# A minibinder against a halobacterial CBM6 protein

The target was a CBM6 domain-containing protein from Halobacteria: MSHRANYATLYLGVQLAPERRVLDLDWATNVGDTTDVYEFEVPTDDAQDAYVGLQAFDVGEYGHEIEVNGEPLSGFDIPPNDGWQYWVDTLTDVTLREGTNTLRIRRDPDSRDAFAVGTVTVHWKEPDGSI

The starting design was a 70-residue minibinder: RRRRRRPLEIIATVSKDQVEEFIESFKQGIEQAGRLAGEDPDNFSVYYELIPEGDYVTVFLYVDFYDDDR

Predicted starting complex, target first:
């Protein structure tokens, strides 16, 4: 069975910060500890080998989470980095479903870290439509 | 001739002095993501348009994916 790559993209453009640590980024509204829920479409119930890419700014500490379909990804941990980074890791523990899927970013509530999120991409392999 | 698949379009806003780093991190990330998906990095193109807005820049990012079909 032939498979092909497919993907979905989201632009969040927000920061997650405790009120006293808000980053001086006028373009990035502070959403506190959690983002809104973002939706993306997957055209198959047979998505395989999924992974996520996350463009993040000024991450100071490990411990932040990404949730897909309401489940935190236990293996995804954004490394500290000054400035912009694009971190890519596998979607373990989560199955993408045909139709609407969801994504949400959470700041570690026990941390004083503040960071921003730019783009998020979700990638998977799907059966080729012509097979 | 290469066959274009679904284009990826992103509109972002970043600080003017961080635009180059923002775009470079995006390119590197998309290249890594493409390699994980089995895409040849020579089969996708990243380009961008910049619209200055005072101290900030709106960045339109475009990614075209092509099959390696010649």
């Amino acid at each position: 069975m032939s498979h092909r790559a497919n993907y979905a993209t989201l632009y969040l453009g927000v920061q997650l910060a405790p009120e006293r640590r808000v980053l001086d980024l006028d373009w990035a509204t502070n959403v506190g500890d959690t983002t809104d829920v973002y939706e993306f479409e997957v055209p198959t119930d047979d998505a395989q080998d999924a992974y996520v890419g996350l463009q993040a700014f000024d991450v100071g500490e490990y411990g932040h989470e990404i949730e897909v379909n309401g489940e935190p990804l236990s293996g995804f941990d954004i490394p500290p980095n000054d400035g912009w980074q694009y971190w890519v890791d596998t979607l373990t523990d989560v199955t993408l479903r045909e139709g609407t899927n969801t994504l949400r970013i959470r700041r570690d509530p026990d941390s004083r870290d503040a960071f921003a999120v730019g783009t998020v991409t979700v990638h998977w392999k799907e059966p080729d439509g012509s097979i | 001739r290469r066959r274009r698949r679904r284009p990826l379009e992103i509109i972002a806003t970043v600080s003017k002095d961080q635009v180059e780093e923002f775009i470079e991190s995006f390119k590197q990330g998309i290249e890594q993501a493409g390699r994980l998906a089995g895409e040849d990095p020579d089969n996708f193109s990243v380009y961008y348009e910049l619209i200055p807005e005072g101290d900030y820049v709106t960045v339109f990012l475009y990614v075209d994916f092509y099959d390696d079909d010649r």

The site lay mostly across the target's β-strands and was rich in aromatic side chains. The binder's first strand ran past target Y7, T9 and Y11, while its helix stretched from target W84 over Y86 and V88 to Y51 and K125. All structures and binding outcomes here came from prediction, and none was measured.

## The helix and the neighbouring strands

The binder swaps E21F, F26Y, L36A and F65V were together predicted to underperform the starting design. The original side chains had rested against target W84, Y86/T119, Y51/V88 and Y7, respectively. Shortening binder L36 and F65 may have cost nonpolar contact, but the variant could not be placed reliably on the target.

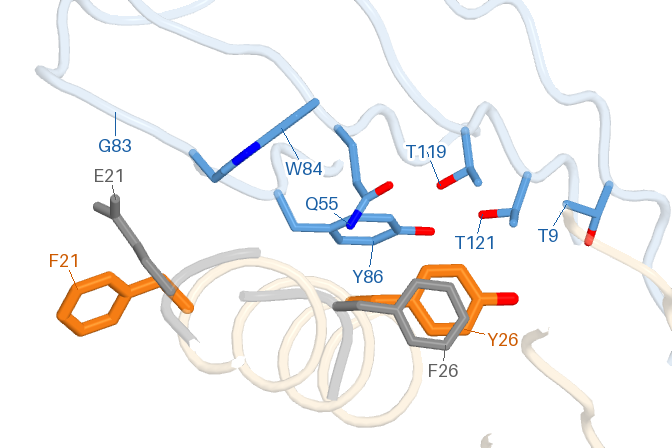
Binder swaps F26Y and E21F near target W84, Y86 and T119, with old side chains gray, new ones orange and target residues blue. The close-ups each come from a single predicted structure, whose polar contacts are dashed; the text follows the consensus of the predictions, so the two can differ.

With R6L, T13P, S15K and E21Q, the complex was expected to be less stable than the starting one. Binder R6 and T13 had hydrogen-bonded to target Y7 and Y11, respectively, binder S15 had grazed target L25 and W27, and binder E21 had lain against target W84. No dependable pose emerged. Proline lacks a backbone NH and suits strands poorly, making T13P a plausible but unproven cause.

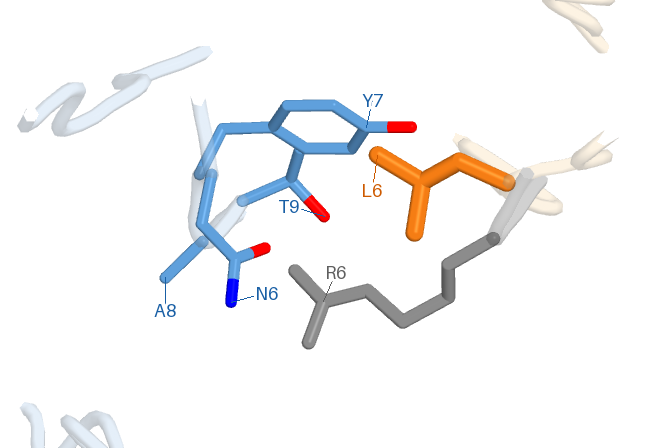
Binder R6L, overlaid on the earlier pose, beside target N6, Y7 and T9.

The E9N, V14D, I30Q and Y56R mutant was predicted to bind less avidly than the start. Binder V14 had touched target W84, and binder Y56 had met target D26 and W27, while the other two positions made only faint contact. The new arrangement was uncertain, though replacing hydrophobic side chains with polar or charged ones could have harmed either the interface or the fold.

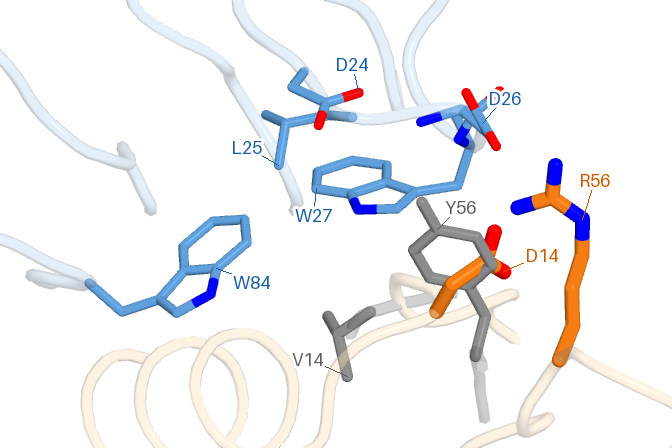
Binder Y56R and V14D, overlaid on the earlier pose, with target D26, W27 and W84.

The helix swaps F22H, G29I, A33V and L36M ranked below the starting design in the computation. Binder F22 had engaged target Q55 and W84, while binder A33 and L36 had shared target Y51. Binder G29 had skimmed target Y86 and V88, where isoleucine may have been too bulky. Without a trustworthy pose, crowding remained a guess.

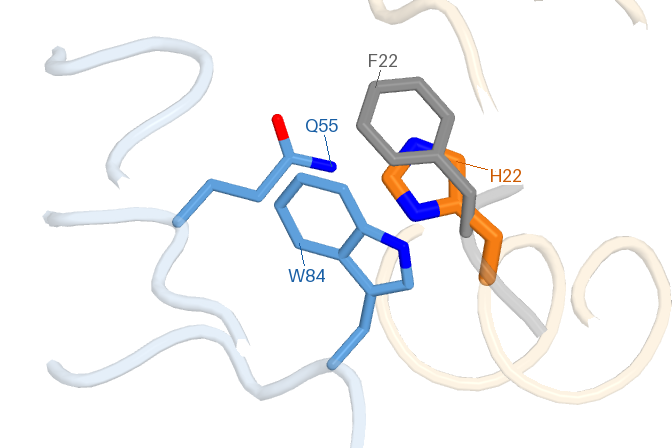
Binder F22H with target Q55 and W84.

Given R6Y, L8V, A12D and Q32I, the binder was predicted to form a less stable complex than the starting design did. Binder R6 and L8 had met target Y7, binder A12 had faced target Y11, and binder Q32 had touched target V88. A carboxylate at position 12 might have been costly to bury against an aromatic ring, but the model was too uncertain to show this.

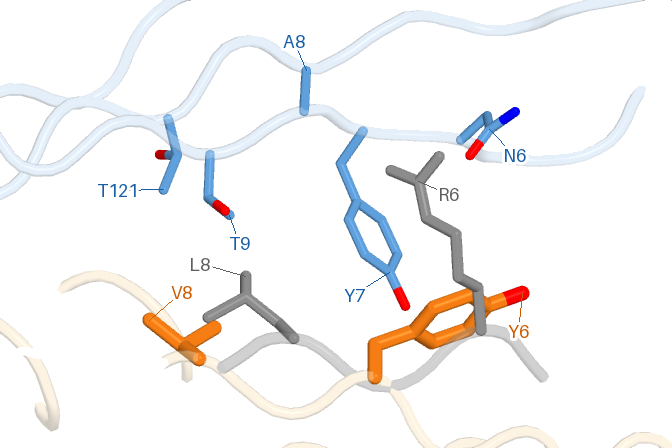
Binder R6Y and L8V, overlaid on the earlier pose, with target Y7, T9 and T121.

The G29V and L36V mutant was expected to bind less avidly than the original. Its geometry was unresolved, leaving the fate of the contacts around target Y51, Y86 and V88 unknown. Both swaps put β-branched valine, a poor helix former, into the helix, which might explain the loss. The starting design remained the best design so far.

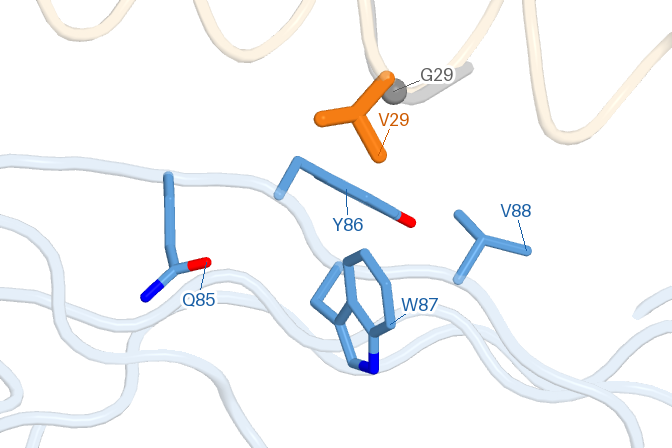
Binder G29V, overlaid on the earlier pose, with target Y86 and V88.

## Around target W84 and V88

The swaps A12Q and E21Q were predicted to outperform the starting design by a wide margin, and both were carried forward. Binder position 12 shifted its contact from target Y11 to W84. Where binder E21 had only leaned on target W84, Q21 also touched target G83 and hydrogen-bonded to the backbone of target D82 and W84. An amide can donate hydrogen bonds that a carboxylate cannot, and losing the charge may have eased the approach to D82.

Elsewhere, binder R3 gained a salt bridge with target D128 and binder E9 a backbone hydrogen bond to target Y11, while hydrogen bonds to target Q55 disappeared. Neither swap was tested alone, and E21Q had already appeared in a poorer design, so the credit belonged to the pair.

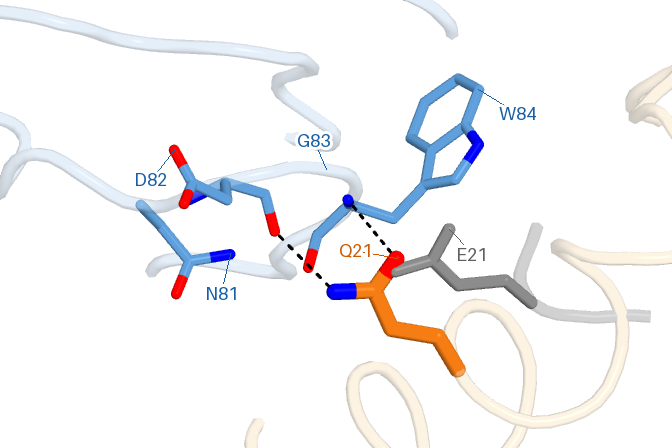
Binder E21Q with target N81, D82, G83 and W84.

Once the binder acquired Q32R, the modelled complex was more stable than that of the best design so far, and the swap was kept. Binder Q32 had by then lost any consistent hold on the target. Arginine lay along target W87 and V88 and hydrogen-bonded to the V88 backbone, probably because it combines a long aliphatic stem with a donor tip. Binder L8 also regained target T9, although binder E9 lost its bond to target Y11.

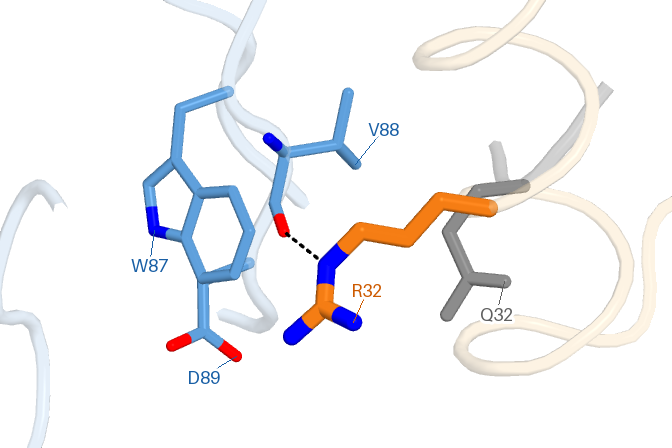
Binder Q32R with target W87, V88 and D89.

## The aromatic patches at target Y7 and W84

The L8E and T13W mutant was predicted to bind far less avidly than the best design so far. Binder L8 had covered target Y7, T9 and T121. Glutamate lost T9 and, despite a new backbone hydrogen bond to Y7, probably paid a price for bringing charge into a spot that had suited leucine. Tryptophan at position 13 merely brushed target W27, as threonine had, and W84. Binder I10 also lost contact with target Q55 and T121.

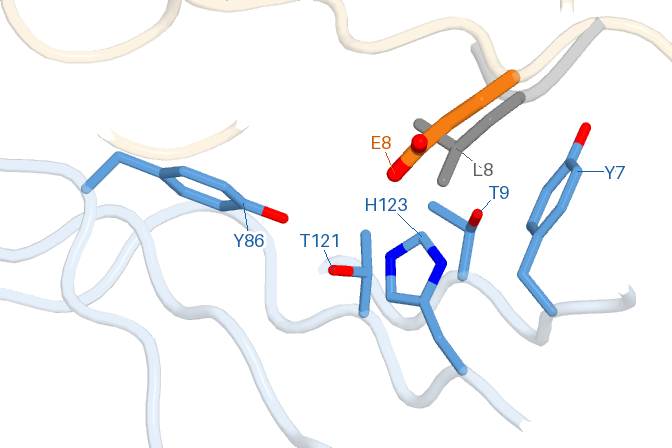
Binder L8E with target Y7, T9 and T121.

The pair Q18P and F22I fell far short of the best design so far in the prediction. Binder Q18 had touched target F57 and hydrogen-bonded to target W84, while binder F22 had pressed against target Q55 and W84. The variant found no credible placement. Removing an amide and an aromatic ring together may have dismantled the cradle around W84, though proline could also have distorted the loop.

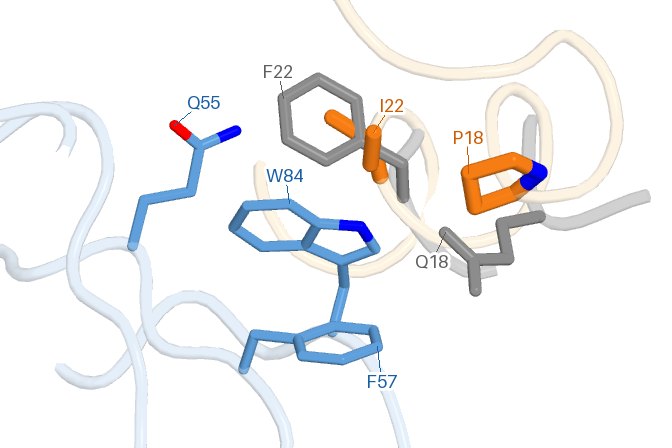
Binder F22I and Q18P with target Q55, F57 and W84.

With F65Y alone, the complex was computed to be less stable than that of the best design so far. Both rings, projecting from the binder's third strand, touched target A5 and Y7, so the contacts did not explain the difference. The added hydroxyl may have been partly buried without a partner.

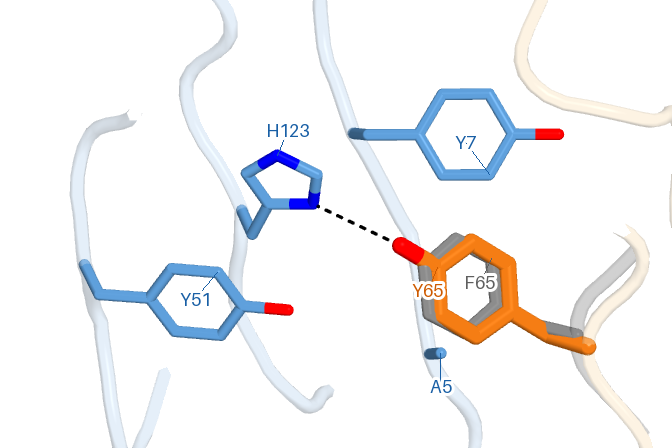
Binder F65Y with target A5, Y7 and H123.

## Around target H123, Y51 and K125

The R6Q, L8M, A33G and G34L mutant was expected to bind more avidly than the best design so far, and all four swaps were carried forward. Binder Q6 preserved the backbone hydrogen bond to target Y7. Binder M8 kept leucine's contacts, added its own backbone bond to Y7 and reached target H123, perhaps helped by its longer, flexible side chain.

On the helix, G33 retained only a trace of alanine's contact with target Y51, and L34 just reached that ring, which glycine had not. Binder R32 gained a salt bridge with target D89, binder A37 a backbone hydrogen bond to target K125, and binder F65 a contact with target H123, while binder I10 let go of target Q55 and T121. No single swap could be credited.

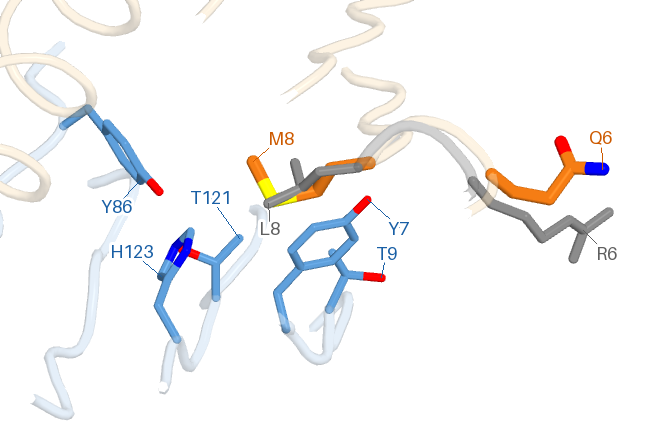
Binder L8M and R6Q with target Y7, T9, T121 and H123.

The swaps R1L and V63W were predicted to underperform the best design so far. Binder position 1 had no lasting target contact with either side chain. On the third strand, V63 had grazed target Y7, whereas W63 settled against target H123. Binder F65 traded H123 for target A5, and binder L36 lost target V88, suggesting that the large indole displaced existing contacts.

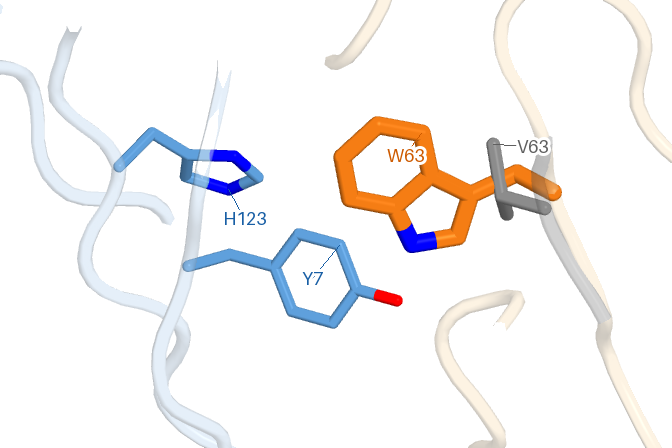
Binder V63W with target Y7 and H123.

When the binder took on R1Q, F26Y, A37L and F65V, the modelled complex was much less stable than that of the best design so far. Position 1 stayed unengaged, and binder Y26 met target Y86 as phenylalanine had. Binder L37 kept target Y51 and reached D49 but forfeited the backbone hydrogen bond to target K125, while the shorter V65 kept target Y7 but lost H123. Binder M8 and L36 also parted from target T9 and T90, respectively. These losses probably added up.

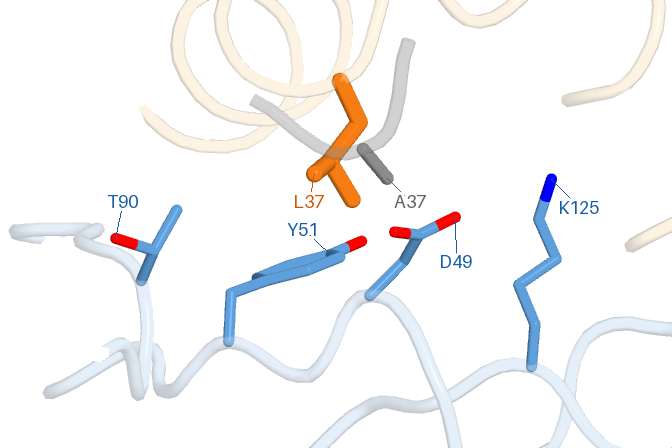
Binder A37L with target D49, Y51 and K125.

## The loops at the rim

The D67E mutant was predicted to bind about as avidly as the best design so far, and the swap was not kept. Binder D67 had only skirted target R4 and A5, and glutamate made no persistent contact. Binder I10 gained target Q55 while binder F65 lost target H123. This loop position seemed to contribute little with either acid.

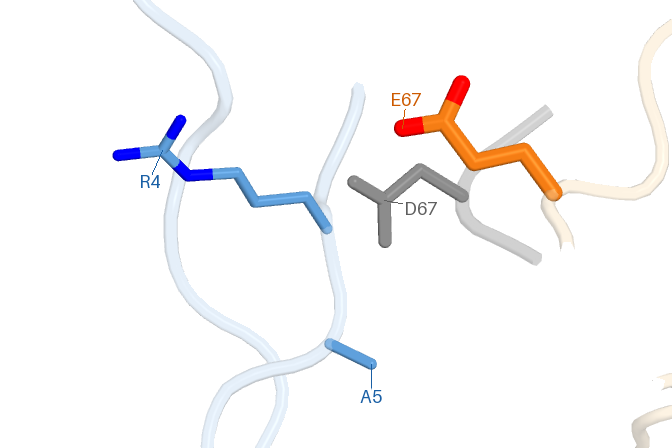
Binder D67E with target R4 and A5.

The swap E39D roughly matched the best design so far in the computation and was set aside. Binder E39 had both lain against target K125 and formed a salt bridge with it. The shorter aspartate kept only the salt bridge, which suggested that the pairing tolerated either length. Binder R3 also drew near the like-charged target R4, without evident cost.

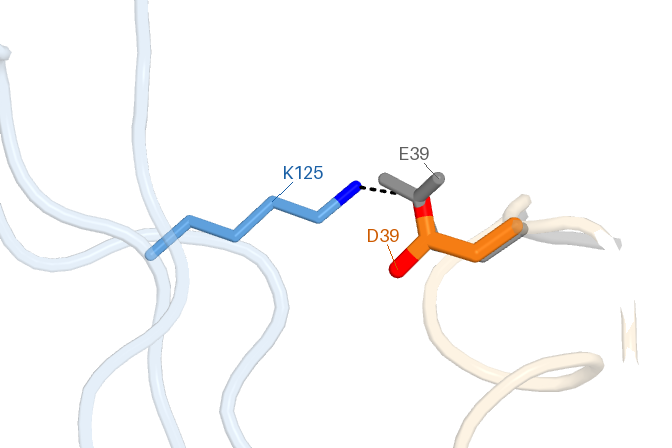
Binder E39D with target K125.

## The middle of the target's sheet

With R1K, I10G, Q12F and G29A, the complex was expected to be far less stable than that of the best design so far. Position 1 again found no steady partner. Binder I10 had rested on target T119, whereas glycine scarcely reached target Y11. Binder position 12 left target W84 for Q55, Y86 and T119, and binder A29 pressed on target Y86 and V88, which glycine had only skimmed.

The binder shifted, losing the contacts of its M8 with target T9, its Q18 with target F57 and its Q21 with the target D82 backbone. Glycine may have loosened the strand, or the added bulk at positions 12 and 29 may have pushed the binder out of place.

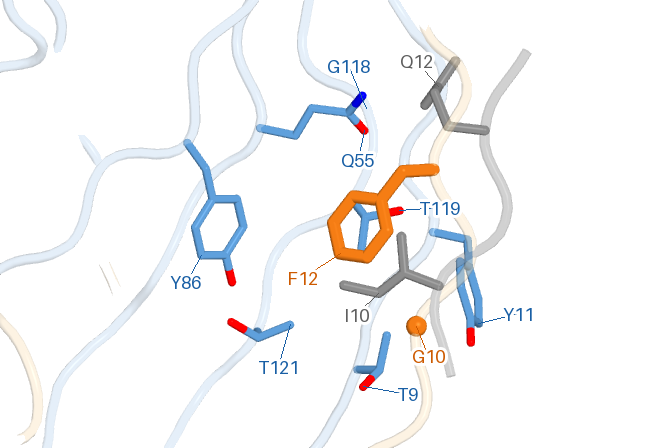
Binder Q12F and I10G with target Y11, Q55, Y86 and T119.

## The interface as a whole

The best design overall, predicted to bind far better than the start, carried R6Q, L8M, A12Q, E21Q, Q32R, A33G and G34L: RRRRRQPMEIIQTVSKDQVEQFIESFKQGIERGLRLAGEDPDNFSVYYELIPEGDYVTVFLYVDFYDDDR

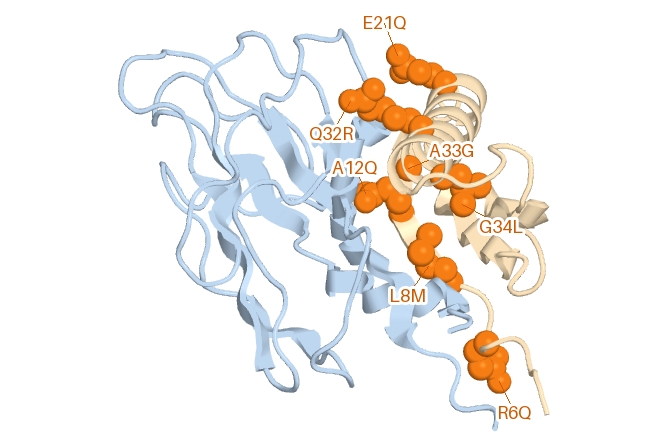
The final complex, with the target pale blue, the binder pale orange and side chains that differ from the start as orange spheres.

The predictions favoured a binder that held three regions of this target. Target W84 was best surrounded by a mix of nonpolar side chains, binder V14 and F22, and neutral amides at binder positions 12, 18 and 21, the last bonding to the target backbone. Around target Y7 and H123, the preferred arrangement was a flexible hydrophobic residue at binder position 8 and phenylalanine at 65, with backbone hydrogen bonds from positions 6 and 8. Along target Y86 to T90, binder F26, I30 and L36 supplied nonpolar contact, and arginine at 32 was the one swap shown to help by itself. Just beyond, a small residue at binder position 37 and either acid at 39 engaged target K125.

The predictions disfavoured tyrosine at binder position 65. With less certainty, because the swaps came in groups, they also argued against acids at 8, 12 or 14, proline at 13 or 18, glycine at 10, replacing F22 or L36, and extra bulk at 29, 37 or 63.